Target, bacterial HyaD2: MTTDIYTKKILIFGCGNTLFANDGFGPAVVEHLNRNYTLPDTALALDAGTGIRDFMFDLLLMEDKPEMLIVVDAVTVPSRSPGEVFDIDLTDVPREKLSDFSLHQSPSSNLLKELKDEGGVDVRVIGMHTDAIPNEINPGLAPEVEAAVPRACQRIMELLKDK

Starting binder, an 84-residue minibinder: SPEEKKREKWLKKFVRLFKRYQKFIEDFLERHEERGEEMDEEDVEDAEDLVRLLSKLADKLEEDMPELAEEIRDIVRRLARLLQ

Computed backbone of the complex, before any changes:
């Protein structure tokens, strides 16, 4: 685990598995952000893949936590349009995605909420609505999800500007 | 001293974190170690996560609270055996 990421004031994690269709959205956003934007020296964006919980355990046990954490993830929110990018209140994270941020048998172990409530971290979740992700390996984003990648980057840059 | 107060604050946070997971850990070990219930995929992921979290926590507590750190390391070894 590199200690350089834990010196940043702002961490941006792209979550998901690029092998499974639109579940690659988070990593794609981070790749696009790093390729096409200049982040301030106080910020770092990285592809967390499916391993964000290990980063969050490290953050929970750190003395000097970052000021802000941005998590980018594909979610299923039936009231929204496919590819729609939106900010998610931590209380509204879909149940099936909570397992990425908690122990499966303990909802009270929501690590994002713990970082916010106990760690004083400004935690933001940027979601993109997609239909259910298939179980089969099929890399690549649907066109509407690919189009959402720059919109998510723009939202991230807006959040950084306000800091 | 200011350093001692800061350290006490962190130690209290680490103990509280352990206590937050303590009931879950006890129930997990009762089911899978004591009663021998087979672990499904989610149980394996939880055990792996606990091994990582608790190992780091024990490291943080070792200097100031060695008895608690050893209690936590015993839990880690028990979870690791279930994962084998």
């Amino acid at each position: 685990m590199t200690t350089d990421i834990y010196t940043k004031k702002i961490l941006i994690f792209g979550c998901g598995n690029t092998l499974f269709a639109n579940d690659g959205f988070g990593p794609a956003v981070v790749e696009h952000l790093n390729r096409n934007y200049t982040l301030p020296d106080t910020a770092l964006a990285l592809d967390a893949g499916t391993g964000i919980r290990d980063f969050m355990f490290d953050l929970l046990l750190m003395e000097d936590k970052p000021e802000m954490l941005i998590v980018v993830d594909a979610v299923t929110v039936p009231s929204r349009s496919p590819g729609e990018v939106f900010d998610i209140d931590l209380t509204d994270v879909p149940r099936e995605k909570l397992s990425d941020f908690s122990l499966h048998q303990s909802p009270s172990s929501n690590l994002l909420k713990e970082l916010k409530d106990e760690g004083g971290v400004d935690v933001r979740v940027i979601g993109m609505h997609t239909d259910a992700i298939p179980n089969e390996i099929n890399p690549g984003l649907a066109p509407e999800v690919e189009a959402a990648v720059p919109r998510a980057c723009q939202r991230i840059m807006e959040l950084l500007k306000d800091k | 001293s200011p350093e001692e107060k800061k350290r006490e604050k962190w130690l209290k946070k680490f103990v509280r974190l352990f206590k937050r997971y303590q009931k879950f850990i006890e129930d997990f070990l009762e089911r899978h170690e004591e009663r021998g219930e087979e672990m499904d995929e989610e149980d394996v992921e939880d055990a792996e996560d606990l091994v990582r979290l608790l190992s780091k926590l024990a490291d943080k507590l070792e200097e100031d609270m060695p008895e608690l750190a050893e209690e936590i390391r015993d839990i880690v070894r028990r979870l690791a055996r279930l994962l084998q």

Helices 1 and 2 of the binder face a site with a hydrophobic patch at target Phe57 and Leu61. Around it lie the target's basic Arg53, its acidic Asp54, Asp58, Glu63, Glu114 and Glu118, and a loop carrying Leu103, His104 and Gln105. All structures and binding outcomes here are computational predictions, not measurements. Each design is compared with its parent, the best design so far, and mutations are always in the binder.

## Design 1

With lysine in place of Trp10, leucine in place of Asp49 and histidine in place of Lys56, the design is predicted to bind far worse. Its placement is too uncertain to show new contacts. In the parent, Trp10 lies against target Met62 and Glu63, while Asp49 pairs with target Arg53, and Lys56 with target Asp54 and Asp58. Disrupting any of these could be costly.

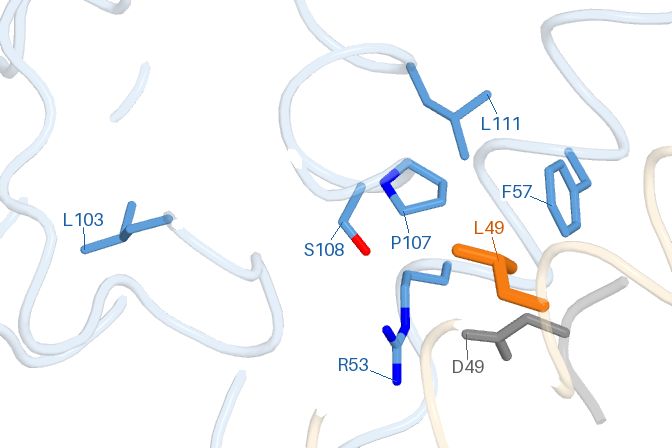
Leucine (orange) in place of Asp49 (gray), with target Arg53, Phe57 and Leu103 (blue). In every panel, a dashed line is a polar contact in that particular model; some don't hold up in repeat predictions, and the text doesn't count them.

## Design 2

Tyrosine in place of both Phe14 and Arg20, with serine in place of Arg16, has a negative predicted effect. No reliable binding geometry emerges. The parent's arginines form salt bridges to target Glu114 and Glu118, which neutral side chains cannot replace, though altering the contact with target Leu61 at position 14 may also matter.

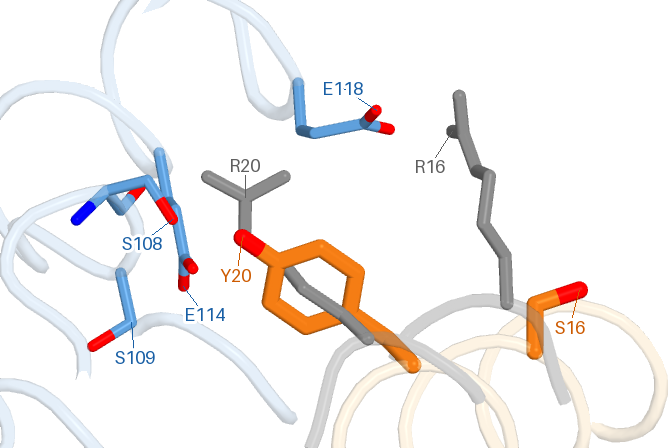
Tyrosine in place of Arg20 and serine in place of Arg16, with target Glu114 and Glu118.

## Design 3

Arginine in place of Lys13 and phenylalanine in place of Leu53 are expected to help, and both are carried forward. Leu53 touches target Phe57; with the binder repositioned, the larger ring also reaches target Leu61, plausibly burying more hydrophobic surface. Arg13 sits near the like-charged target Lys65, which looks unfavorable, but neither mutation is tested alone.

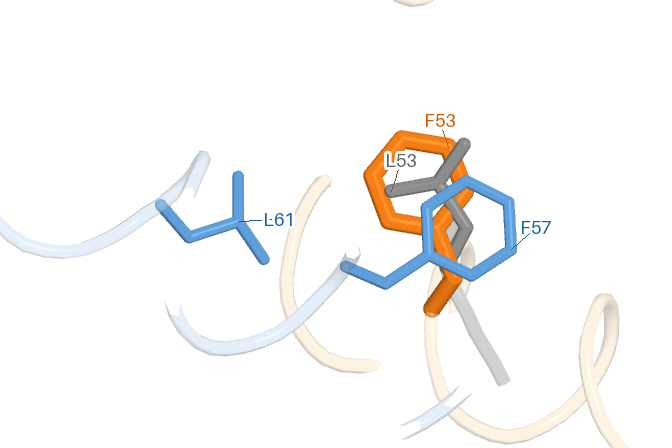
Phenylalanine in place of Leu53, with target Phe57 and Leu61.

## Design 4

Histidine in place of Arg20, glutamate in place of Tyr21 and tryptophan in place of Phe24 give much weaker predicted binding. Position 20 trades a salt bridge with target Glu114 for contact with target Asn110. Glu21 loses the tyrosine's nonpolar contacts with target Phe57, Pro107 and Leu111, and Trp24 finds no lasting partner to compensate.

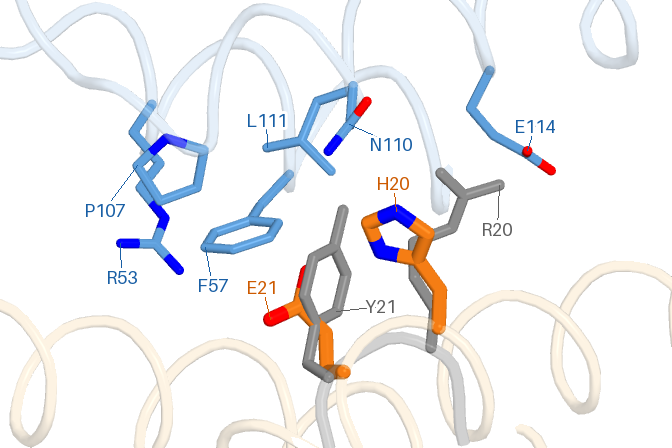
Glutamate in place of Tyr21 and histidine in place of Arg20, with target Phe57, Asn110 and Glu114.

## Design 5

The predicted effect of leucine in place of Phe24 and tyrosine in place of Glu45 is strongly negative. Neither side chain at position 24 engages the target steadily. Tyr45 rests against target Arg53, which the glutamate only grazes. Removing an acid near that arginine may be unfavorable, but the contacts do not explain so large a loss.

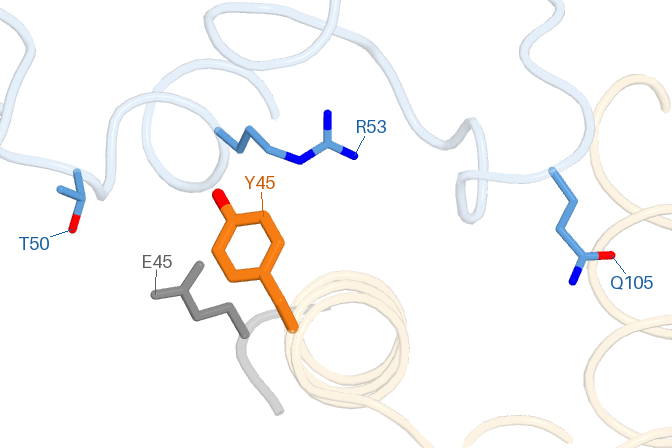
Tyrosine in place of Glu45, with target Arg53 and Gln105.

## Design 6

Glutamine in place of Asp46 and asparagine in place of Arg52 are expected to hurt. Position 46 loses its salt bridge to target Arg53, and position 52 exchanges its bridge to target Asp54 for a hydrogen bond. Neutral amides seem a poorer match here, even though the binder shifts and its Glu45 picks up target Arg53.

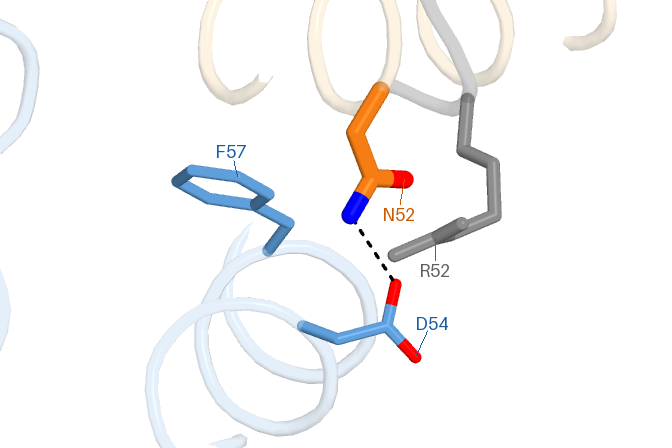
Asparagine in place of Arg52, with target Asp54 and Phe57.

## Design 7

Carrying methionine in place of Arg13 and leucine in place of Phe14, this design is predicted to bind more tightly and becomes the parent. Met13 only brushes the target but probably relieves repulsion from target Lys65, while Leu14 keeps the contact with target Leu61. The binder resettles, with Lys6 and Arg7 gaining salt bridges to target Asp64 and Glu63, although Tyr21 leaves target Phe57.

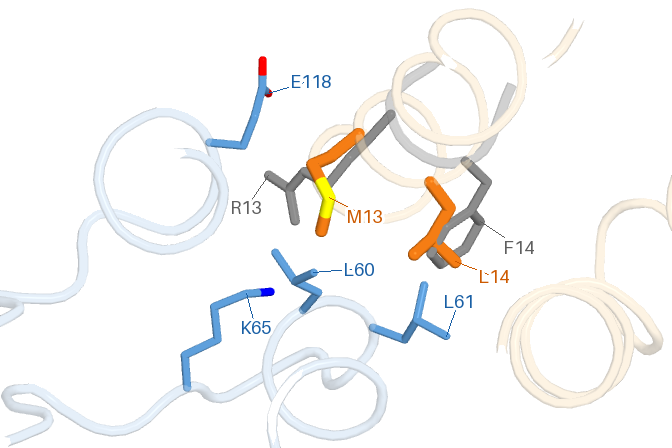
Methionine in place of Arg13 and leucine in place of Phe14, with target Leu61 and Lys65.

## Design 8

Aspartate in place of Arg16 and leucine in place of Phe53 leave predicted binding about the same, so the parent stays. The salt bridge to target Glu118 disappears. Leu53 still covers target Phe57 and Leu61, and binder Phe24 takes over the contact with target Leu103, perhaps offsetting the losses.

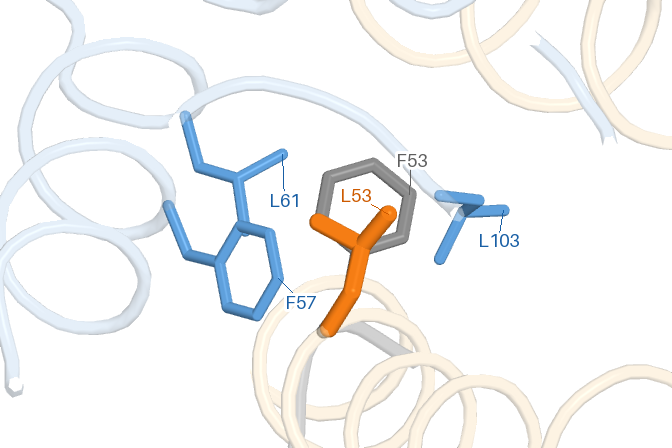
Leucine in place of Phe53, with target Phe57, Leu61 and Leu103.

## Design 9

Lysine in place of Trp10 and glutamate in place of Asp49 are expected to hurt greatly. Lys10 pairs with target Glu63 but gives up contact with target Met62 and a hydrogen bond to the target's Leu61 backbone. Glu49 retains target Arg53 but leaves target Phe57. Binder Leu14 and Leu57 also slip off target Leu61, suggesting that new salt bridges cannot repay the lost packing.

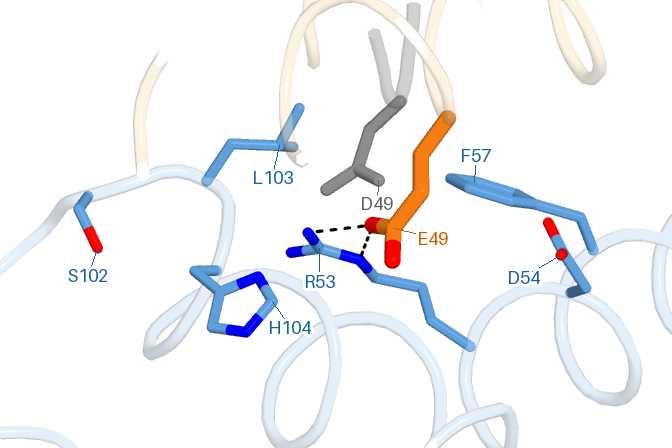
Glutamate in place of Asp49, with target Arg53 and Phe57.

## Design 10

Tyrosine in place of Trp10, arginine in place of Tyr21 and isoleucine in place of Ala47 have a positive predicted effect, and all are kept. Tyr10 preserves the tryptophan's packing and backbone hydrogen bond. Position 21 exchanges target Leu103 for a salt bridge to target Glu114, while Arg20 gains one to target Glu118, plausibly complementing this acidic helix better. Ile47 makes no stable target contact, and its contribution is unknown.

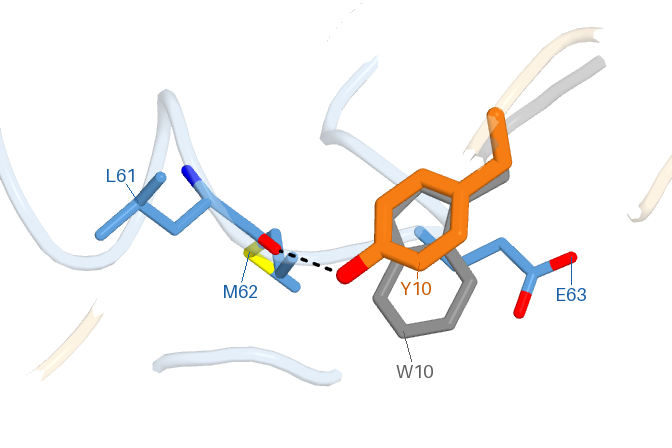
Tyrosine in place of Trp10, with target Leu61, Met62 and Glu63.

## Design 11

With lysine in place of Glu4 and tyrosine in place of Phe53, predicted binding is essentially unchanged, and neither is retained. Position 4 has no steady partner before or after. Tyr53 loses target Leu60 but still covers target Phe57 and Leu61, so the added hydroxyl appears tolerated.

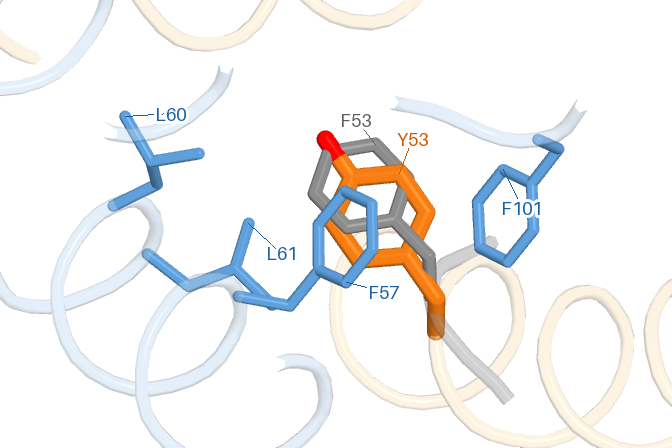
Tyrosine in place of Phe53, with target Phe57, Leu60 and Leu61.

## Design 12

Leucine in place of both Lys6 and Phe24 has a neutral predicted effect, leaving the parent as it is. Leu6 loses the salt bridge to target Asp64, while Leu24 keeps target Gln105 and adds target Phe101 and Leu103. These changes may cancel, or both may matter little.

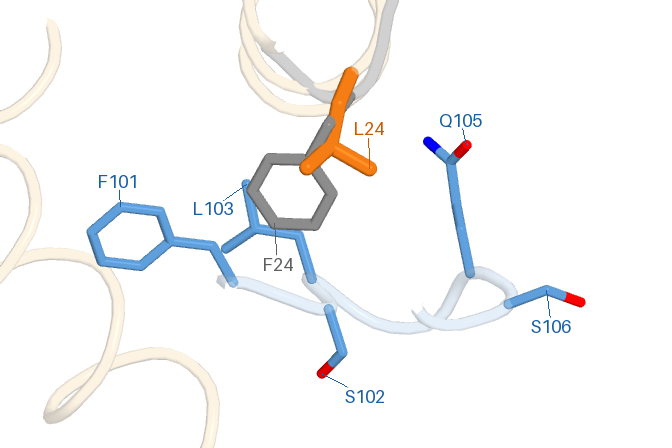
Leucine in place of Phe24, with target Phe101, Leu103 and Gln105.

## Design 13

Leucine in place of Asp46 and arginine in place of Lys60 are expected neither to help nor to hurt, and are not adopted. Contact between position 46 and target His104 fades, while Arg60 keeps target Leu61 and extends to target Met62. In this parent Asp46 forms no salt bridge, which may make its charge dispensable.

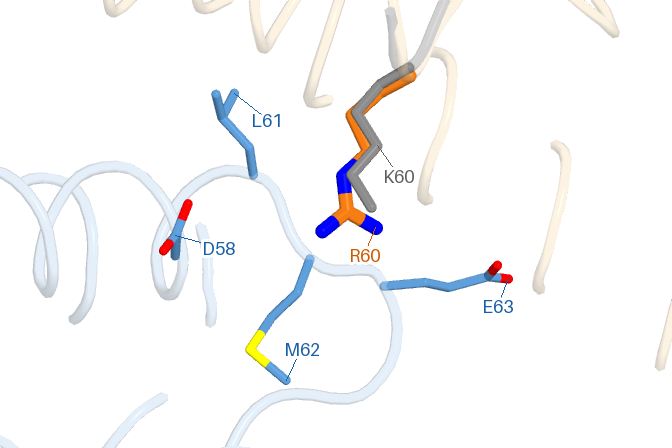
Arginine in place of Lys60, with target Leu61 and Met62.

## Design 14

A design with arginine in place of Tyr10 and isoleucine in place of both Phe53 and Lys56 is predicted to bind far more weakly. Arg10 still hydrogen-bonds to the target backbone but brings positive charge near target Lys65. Ile53 loses target Leu60, and Ile56 loses target Phe57 and the salt bridge to target Asp58. Poorer charge matching and thinner packing may both contribute.

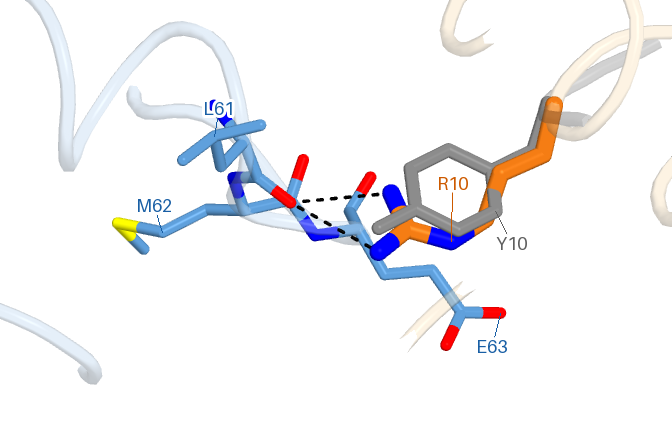
Arginine in place of Tyr10, with target Leu61, Met62 and Glu63.

## Design 15

Asparagine in place of Lys6 and lysine in place of Arg52 make little predicted difference, and the parent stands. Lys52 maintains the salt bridge to target Asp54, suggesting that either basic side chain serves. The bridge from position 6 to target Asp64 is again lost without evident cost.

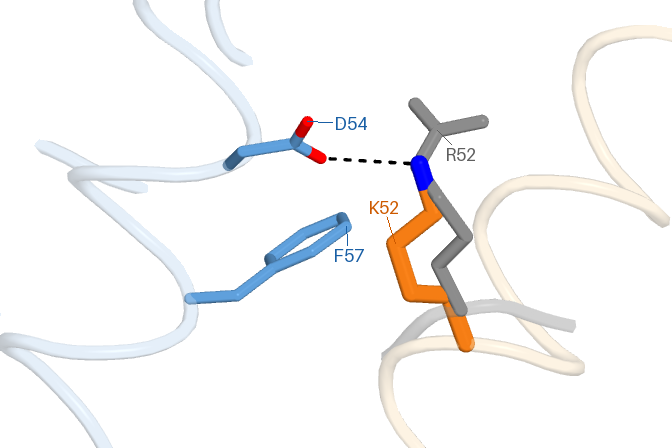
Lysine in place of Arg52, with target Asp54 and Phe57.

## Design 16

With aspartate in place of Arg16 and proline in place of Arg20, the design is predicted to bind worse. Both positions lose their salt bridges to the target's Glu114 and Glu118 patch. Since Asp16 is tolerated in design 8, on a different parent, proline is the likelier cause: it removes a charge and can distort a helix.

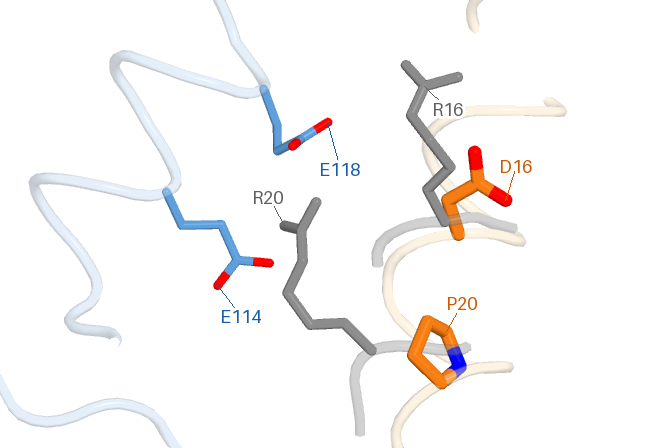
Proline in place of Arg20 and aspartate in place of Arg16, with target Glu114 and Glu118.

## Design 17

Tyrosine in place of both Leu50 and Leu57 has a large negative predicted effect. Tyr50 meets target Phe101 and Leu103, where leucine makes only a glancing contact, and Tyr57 keeps target Leu61. The contacts alone do not explain the loss; the binder shifts, possibly because the bulkier rings fit poorly.

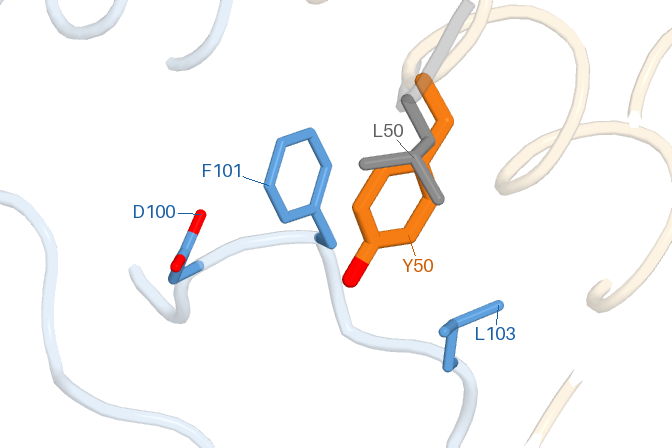
Tyrosine in place of Leu50, with target Phe101 and Leu103.

## Final design and target preferences

Design 10 is the best overall and is predicted to bind far better than the start. It carries the mutations Tyr10, Met13, Leu14, Arg21, Ile47 and Phe53.

Final sequence: SPEEKKREKYLKMLVRLFKRRQKFIEDFLERHEERGEEMDEEDVEDIEDLVRFLSKLADKLEEDMPELAEEIRDIVRRLARLLQ

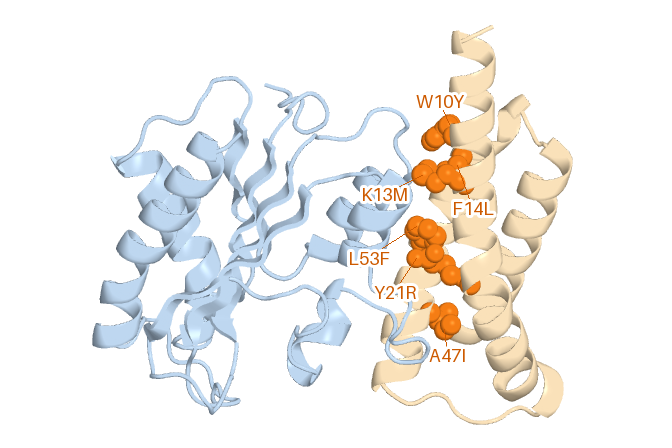
The final complex, with the target pale blue, the binder pale orange and side chains that differ from the start as orange spheres.

The predictions favor hydrophobic cover over target Phe57 and Leu61, supplied by binder Leu14, Phe53 and Leu57, with leucine or tyrosine also tolerated at 53. At binder position 10 they favor an aromatic hydrogen-bond donor, tyrosine or tryptophan, that reaches the target's Leu61 backbone.

Around this core, they favor complementary charges: Arg20 and Arg21 for the target's Glu114 and Glu118 patch, Asp49 for target Arg53, arginine or lysine at 52 for target Asp54, and Lys56 for target Asp58. Binder positions 4, 6 and 16 appear more permissive.

Features to avoid, each inferred from combined mutations, are positive charge at 10 or 13, where it can approach target Lys65, loss of arginine at 20, an acid at 21, neutral side chains at 52 or 56, and tyrosine at 45 or at 50 and 57 together.